# Nanobody variants against a TF-B3 domain-containing protein from Saliceae

Target sequence: MYRRPIFTKILSRTDVKHRMTIPMESFNVFQIPQGKHSKRFVFIDMIDTGRPWSFRCSTRKKDVYPKPVFSSGWIKYVRRKGLREGDQVSFFFVEKDGEEGLRFGVQAQKKLRLLGKDCWTTPF

Starting nanobody, numbered sequentially: QLQLVESGGGLVQPGGSLRLSCEASGFTVSTNTMGWYRQAPGKQRELVAYILLSGFLVYADSVKGRFTISRDNAKNTVYLQMNSLRPEDTAIYYCAKRSDIGSENPEKYWGKGTPVTVSS

Folding the sequences together gives this model.
């Protein structure tokens, strides 16, 4: 099975309440058709046996250049996983074999404080 | 009617180089996600490289640093430059046209493949 990280992000307050900003260096993997400002993408839950999640990737007009976000569908994932500010989400390219093609995957980890150090749960 | 025709395979010694070509017809490579896969005898077909619409490149760990995917839009052709070849790179190499990553109804289309043998 092919599995490659795209990005990992520590969630901000805005990420868990409204929409998640995508790191700009990773935006190139979310191919929005020319002339469009958003597209919905399917992400396979890396833990819940291939459960599909659907997030709309949108470009927001906030500064001189657009800032990509996951909007529609994202908060449903946050609520289902019980994610809070400081928790972590990771996104991947995933391929089981040649028949299914390359897909996106997503998993989450909760922040823990142990002996004065930050660490992460196993993914869920 | 869609066609993908791979060429450039052959017999090469370890450490050698080959350049594979994939000429497409019936669609435009520059507006599609294109890739290379390979299948060794007795193994499952595996990803080698992708070039996304945006130009973003994805490589299997086993070939990263040795292989380079590219495209020539004027020739409607996708290439795989293979350097520092090893016996474990021996396989039939397939060009592929794929749906954008994350599509709800993924499509895939393969060429017929071009064999590559790396041996003394």
């Amino acid at each position: 099975m092919y599995r490659r990280p795209i990005f990992t992000k520590i969630l901000s307050r805005t990420d868990v309440k409204h929409r998640m900003t995508i790191p700009m260096e990773s935006f190139n993997v979310f191919q929005i058709p020319q002339g469009k400002h958003s597209k919905r993408f399917v992400f396979i839950d890396m833990i819940d046996t291939g459960r599909p999640w659907s997030f709309r990737c949108s470009t927001r007009k906030k500064d001189v250049y657009p800032k990509p976000v996951f909007s529609s569908g994202w908060i449903k994932y946050v609520r289902r996983k019980g994610l809070r500010e400081g928790d972590q989400v990771s996104f991947f390219f995933v391929e089981k074999d040649g028949e299914e093609g390359l897909r996106f995957g997503v998993q989450a980890q909760k922040k823990l404080r142990l002996l004065g150090k930050d660490c992460w749960t196993t993914p869920f | 009617q869609l066609q993908l025709v791979e060429s450039g395979g052959g017999l090469v010694q370890p450490g050698g180089s080959l350049r594979l070509s994939c000429e497409a017809s019936g669609f435009t490579v520059s507006t599609n996600t294109m890739g290379w896969y390979r299948q060794a005898p007795g193994k499952q077909r595996e990803l080698v490289a992708y070039i996304l619409l945006s130009g973003f490149l994805v490589y299997a760990d086993s070939v990263k640093g040795r292989f380079t995917i590219s495209r020539d839009n004027a020739k409607n052709t996708v290439y795989l430059q293979m350097n520092s070849l090893r016996p474990e790179d021996t396989a039939i190499y397939y060009c592929a046209k794929r749906s954008d990553i994350g599509s709800e109804n993924p499509e895939k289309y393969w060429g017929k493949g071009t064999p590559v043998t790396v041996s003394s």

All structures were computed and all effects estimated by comparing predicted interfaces; nothing was measured.

## The CDR2 face

The first variant carried S54N+F56Y in CDR2. Ser54 had hydrogen-bonded to target Asn28 and Gln31, and Phe56 had rested against target Asn28, Val29 and Phe93. As a result of the pair, predicted affinity increased, and the variant became the incumbent. Tyr56 kept the ring's contacts, while Asn54 added a side-chain hydrogen bond to target Gln31 and binder Leu53 lost its backbone bond there. Neither mutation could be credited alone.

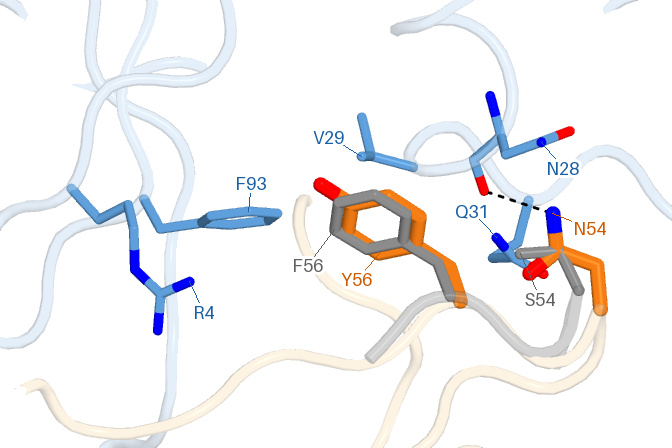
F56Y and S54N, with old side chains gray, new ones orange, and target Asn28, Val29, Gln31 and Phe93 blue. Here and below, any dashes link polar atoms that lie close in one sampled model; the description keeps to bonds found in a majority of the models.

Y50W+L52A altered Tyr50, which had touched target Leu102 and bonded to its backbone, and Leu52, which had lain against target Val29 and Gln31. Per the model, the pair probably impaired recognition severely. Trp50 lacked the hydrogen bond, Ala52 fell short of Val29, and binder Tyr37 lost its bond to target Glu95. A larger ring beside a shortened side chain likely fitted this patch poorly.

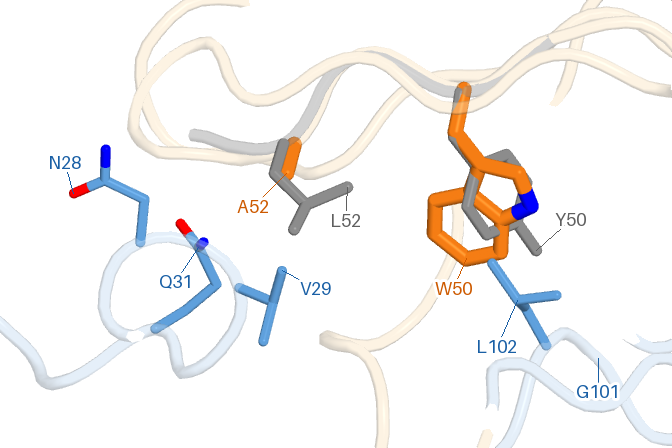
L52A and Y50W beside target Val29, Gln31 and Leu102.

N54S+V58T changed Asn54, bonded to target Asn28 and Gln31, and Val58, in contact with target Tyr2, Phe93 and Leu102. Following these mutations, the target was expected to be bound worse than by the incumbent. Ser54 kept the hydrogen bonds, whereas Thr58 traded nonpolar contacts for bonds to target Tyr2 and Arg4. That trade seemed the likelier cost.

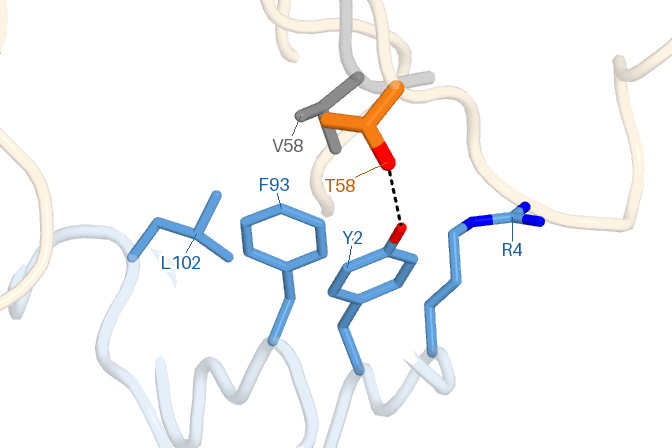
V58T among target Tyr2, Arg4, Phe93 and Leu102.

S30G+L53P+Y56F+V58S reached into CDR1, where Ser30 had no stable contact. Leu53 had grazed target Gln31, while Tyr56 and Val58 had covered the patch around target Phe93. As a result of the set, predicted affinity fell sharply. The nanobody could not be placed reliably, leaving the cause unassigned.

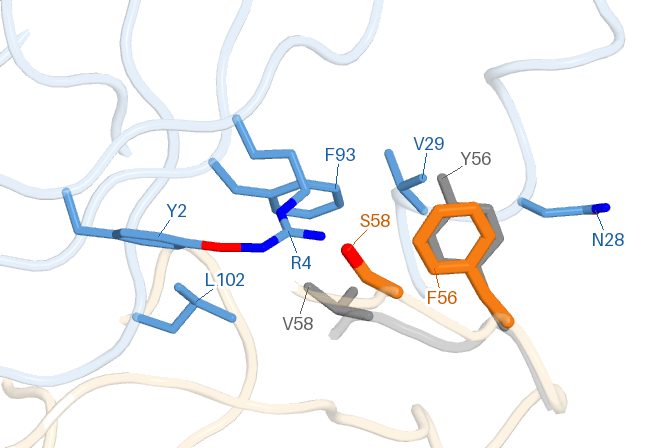
Y56F and V58S with target Tyr2, Val29, Phe93 and Leu102.

## CDR3 and CDR2 around target Phe93 and Leu102

Y56F+I101L changed Tyr56, against target Asn28, Val29 and Phe93, and CDR3 Ile101, against target Phe93, Leu102, Arg103 and Phe104. Per the model, recognition was probably impaired. Leu101 kept the same partners, but Phe56 lost Asn28 and binder Leu47 lost target Leu102. Removing the hydroxyl or moving the side-chain branch may have loosened the fit.

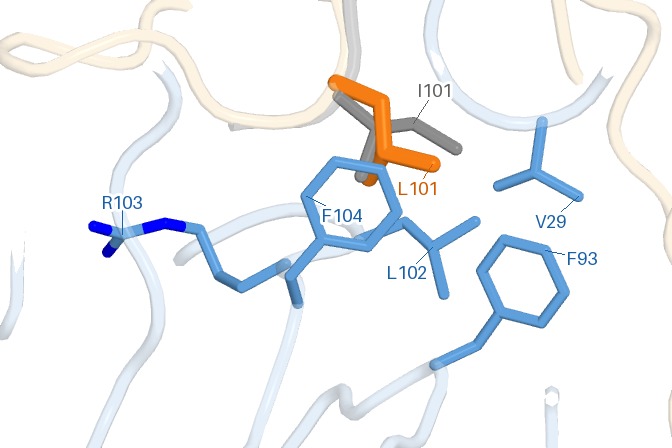
I101L beside target Phe93, Leu102, Arg103 and Phe104.

L53P+R98N+I101L+E107K combined the same Ile101 mutation with changes at Leu53, near target Gln31; Arg98, bonded to the backbone of target Glu99 and Glu100; and Glu107, which had no stable partner. Following these mutations, the target was predicted to be bound better, and this variant became the incumbent.

Pro53 settled against target Gln31, Asn98 bonded to the backbone of target Leu102, Leu101 kept its partners, and Lys107 skimmed the target's Glu99–Gly101 loop. Binder Tyr50 moved its hydrogen bond to target Glu95, and binder Glu104 gained a backbone bond to target Arg103. The short amide at 98 may have allowed a closer approach, although no mutation was isolated.

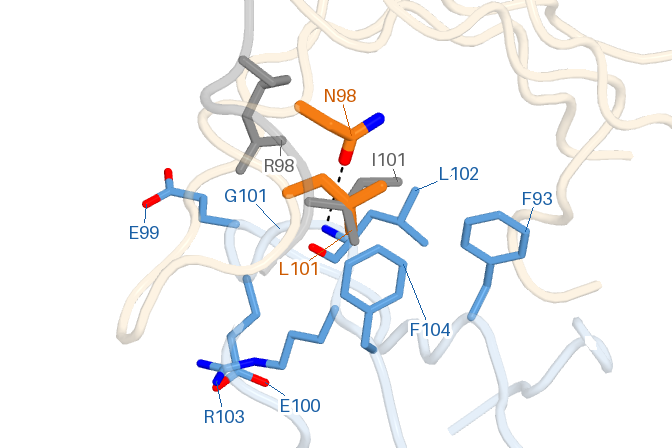
I101L and R98N with target Phe93 and the Glu99–Phe104 segment.

Y50W+G102L replaced Tyr50, against target Glu95 and Leu102, and Gly102, whose backbone had paired with that of target Val42. As a result, computed affinity decreased greatly. Trp50 reached target Phe93 but lost the Glu95 hydrogen bond, and the new leucine touched target Lys39 and Phe41 without pairing with Val42. The added packing apparently could not repay the lost bonds.

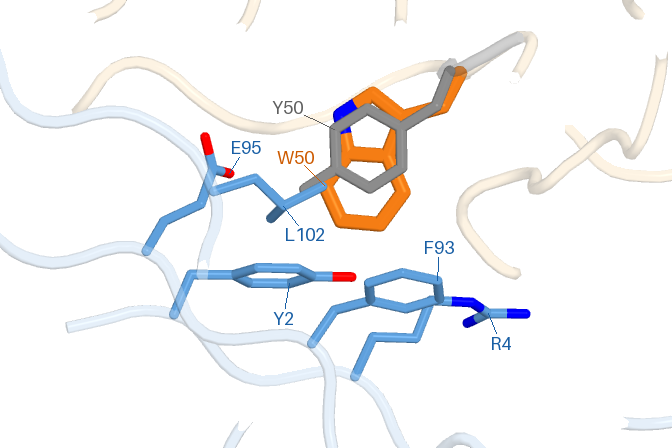
Y50W beside target Phe93, Glu95 and Leu102.

G102Y+P106A changed the same glycine together with Pro106, which had bonded through its backbone to target Gly101 and leaned on target Arg103. Per the model, recognition was probably much impaired, and no dependable binding position emerged. Glycine's small size and proline's rigidity may both help CDR3 meet the target backbone.

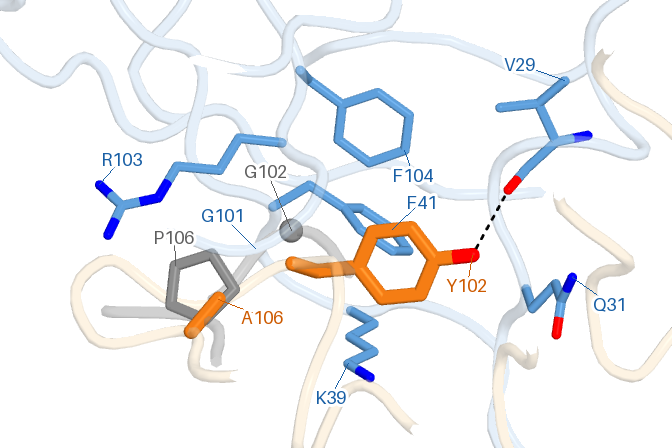
G102Y and P106A with target Lys39, Phe41, Gly101 and Arg103.

N98W+E104Q altered Asn98, bonded to the backbone of target Leu102, and Glu104, whose backbone had bonded to target Arg103. Following the pair, the target was expected to be bound far worse than by the incumbent. Gln104 kept its bond, while Trp98 lay against target Gly101 and Leu102 without one. Replacing a small polar group with a bulky ring was the more plausible cause.

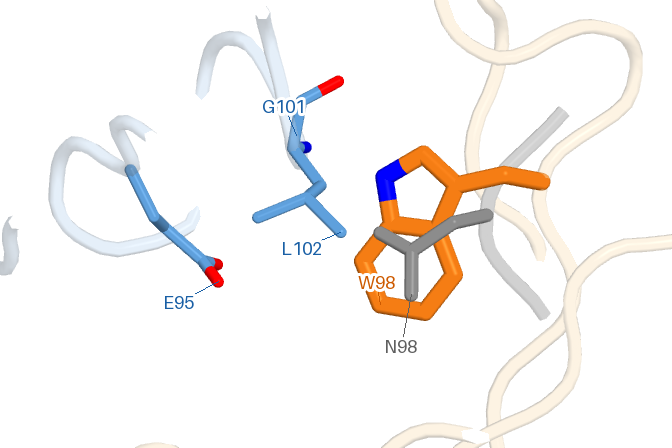
N98W near target Glu95, Gly101 and Leu102.

Y50K+N54Q+V58E+K107Y changed Tyr50 at target Glu95 and Leu102, Asn54 at target Asn28 and Gln31, Val58 at target Phe93, and the lightly engaged Lys107. As a result, predicted affinity dropped steeply, and the complex had no reliable arrangement. Charges at 50 and 58 may have been costly to bury against nonpolar target residues.

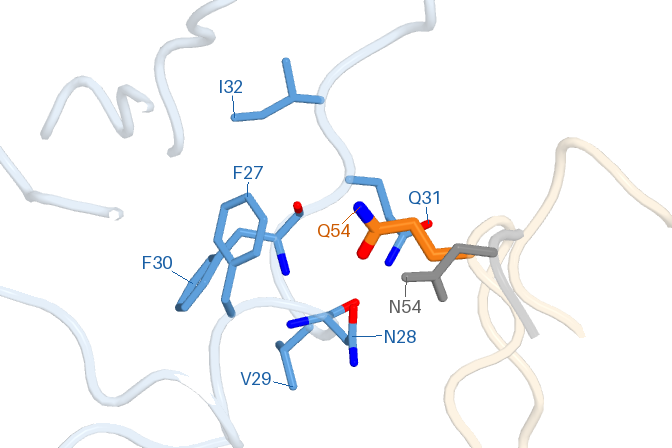
N54Q near target Asn28 and Gln31, with the variant superimposed on the incumbent's pose.

## Around target Val42 and Gln31

E104D shortened a residue whose backbone had bonded to target Arg103. Per the model, it probably left recognition intact, and the incumbent was retained. Asp104 made the same bond, which presumably depended little on side-chain length.

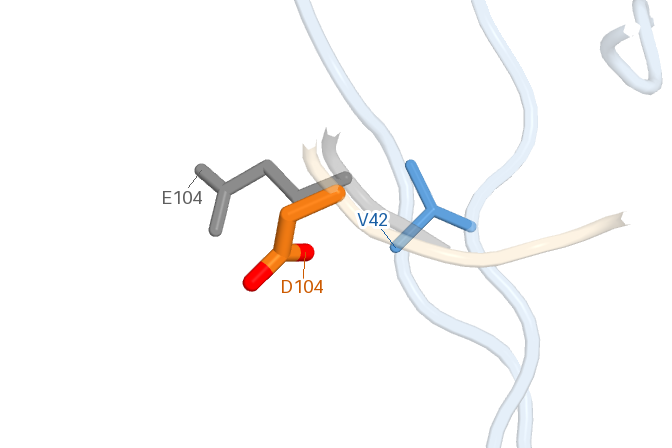
E104D beside target Val42.

P53T replaced the proline resting on target Gln31. Following this mutation, the target was predicted to be bound worse than by the incumbent. Thr53 formed hydrogen bonds to Gln31, but binder Asn54 lost its own. The threonine seemed merely to take over its neighbor's partner while giving up proline's packing and rigidity.

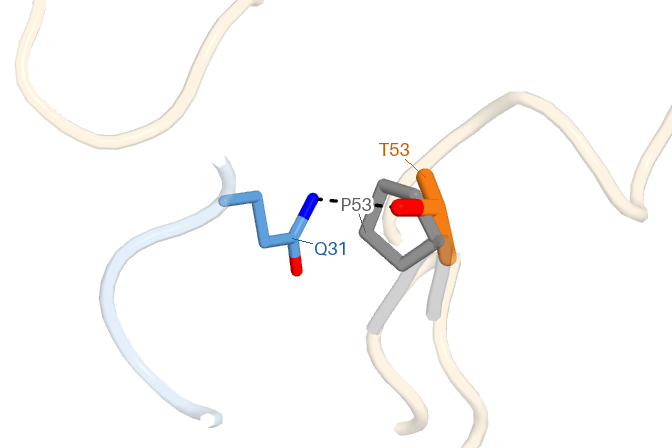
P53T beside target Gln31.

S103F enlarged a serine that had only brushed target Val42. As a result, modelled affinity decreased sharply. Phe103 remained just as lightly engaged, and binder Tyr50 lost its packing against target Glu95. These contacts did not explain so large an effect.

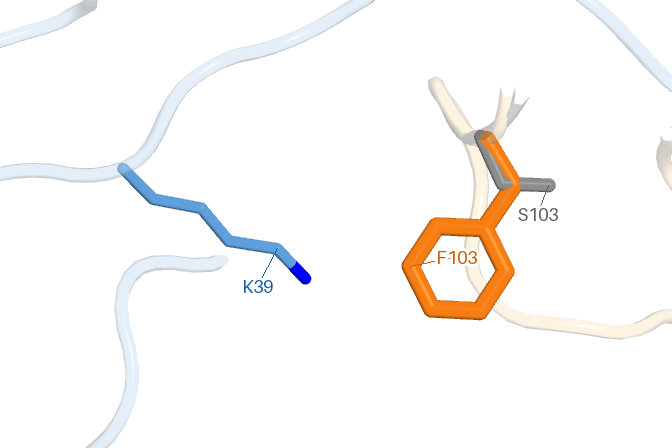
S103F near target Lys39.

Y50L+N54H+D100Q+N105E changed Tyr50, bonded to target Glu95; Asn54, bonded to target Asn28 and Gln31; Asp100, without a stable partner; and Asn105, grazing target Arg103. Per the model, recognition was probably about unchanged, and the incumbent stayed. Leu50 touched target Leu102, His54 bonded to Gln31, and Gln100 bonded to target Lys39, while Glu105 made no lasting contact. New packing of binder Leu52 and Tyr56 on target Phe93 may have offset the hydrogen bonds lost, including those from binder Asn98 and Glu104.

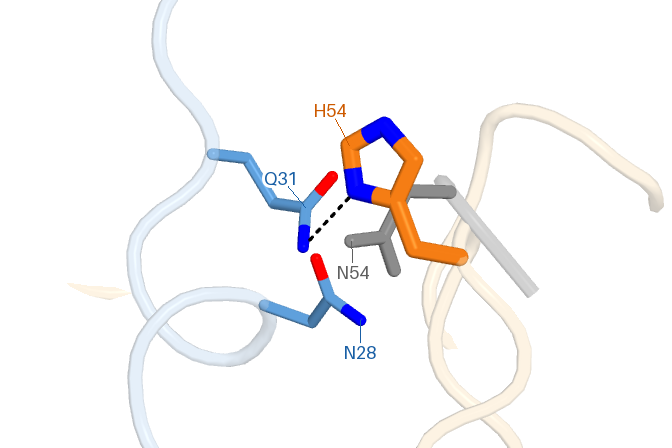
N54H beside target Asn28 and Gln31.

N54S, this time alone, shortened the residue bonded to target Asn28 and Gln31. Following it, the target was expected to be bound better, and the variant became the incumbent. Ser54 kept the hydrogen bonds and nestled against Asn28. Binder Leu52 and Tyr56 gained contact with target Phe93, and binder Pro106 with target Leu102. In this background, the smaller side chain probably let neighboring residues seat more closely.

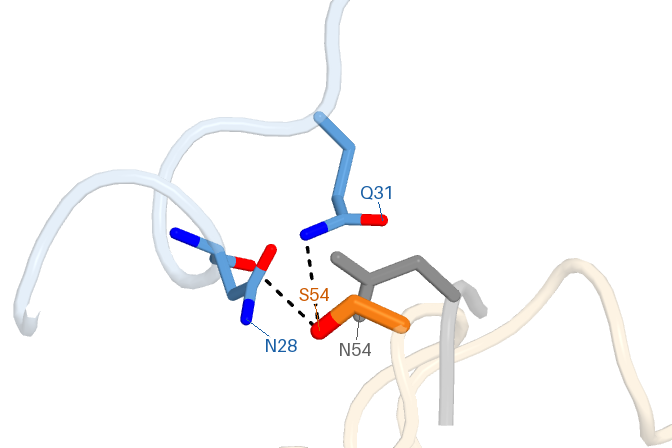
N54S beside target Asn28 and Gln31.

## Target Glu95 and the adjoining loop

S103V+K108T changed Ser103, at the edge of target Val42, and Lys108, which had formed a salt bridge with target Glu95 and bonded to the backbone of target Glu100. As a result, predicted affinity decreased. Val103 gained no contact, Thr108 bonded only to the backbone of target Gly101, and binder Asn98 and Glu104 lost their bonds. Losing a long, positive side chain beside this acidic stretch likely mattered, although position 103 may also have contributed.

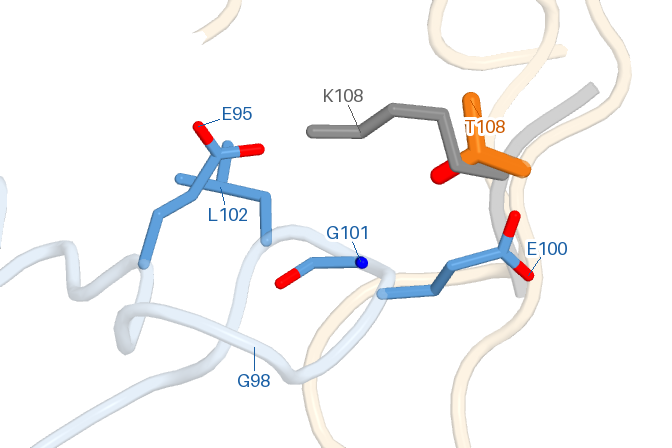
K108T with target Glu95, Glu100 and Gly101.

## The whole interface

The best design differed from the start by L53P+F56Y+R98N+I101L+E107K, position 54 having returned to serine. It was predicted to bind far better than the starting nanobody, with moderate confidence in the modelled interface.

Final sequence: QLQLVESGGGLVQPGGSLRLSCEASGFTVSTNTMGWYRQAPGKQRELVAYILPSGYLVYADSVKGRFTISRDNAKNTVYLQMNSLRPEDTAIYYCAKNSDLGSENPKKYWGKGTPVTVSS

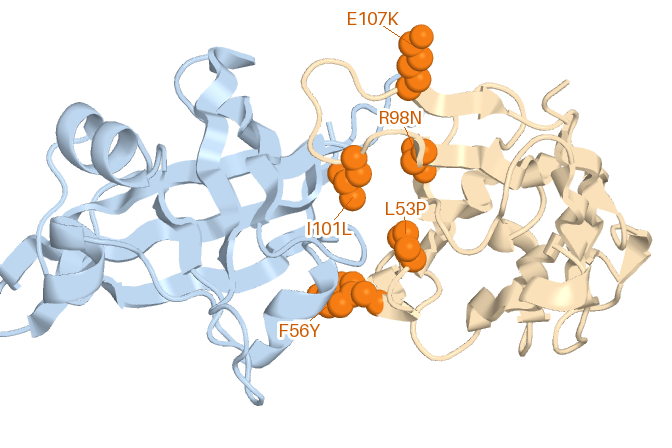
The final complex, with the target pale blue, the nanobody pale orange and side chains that differ from the start as orange spheres.

The predictions favored nonpolar cover over target Val29, Phe93, Leu102 and Phe104, supplied by binder Tyr50, Leu52, Tyr56, Val58 and Leu101. Around that core they favored compact binder residues: Pro53 and Ser54 at target Gln31 and Asn28, Asn98 at the backbone of target Leu102, Gly102 paired with target Val42, and Pro106 against target Gly101. Binder Tyr37 and Lys108 gave target Glu95 a hydrogen-bond donor and a positive partner, and binder Asp61 paired with target Arg4. Either acidic residue served at binder position 104.

The predictions disfavored threonine at binder position 53 and phenylalanine at 103. They also disfavored tryptophan at 50 or 98, large residues at 102, polar or charged residues at 58, and loss of Lys108, although each of these was tested only alongside other mutations.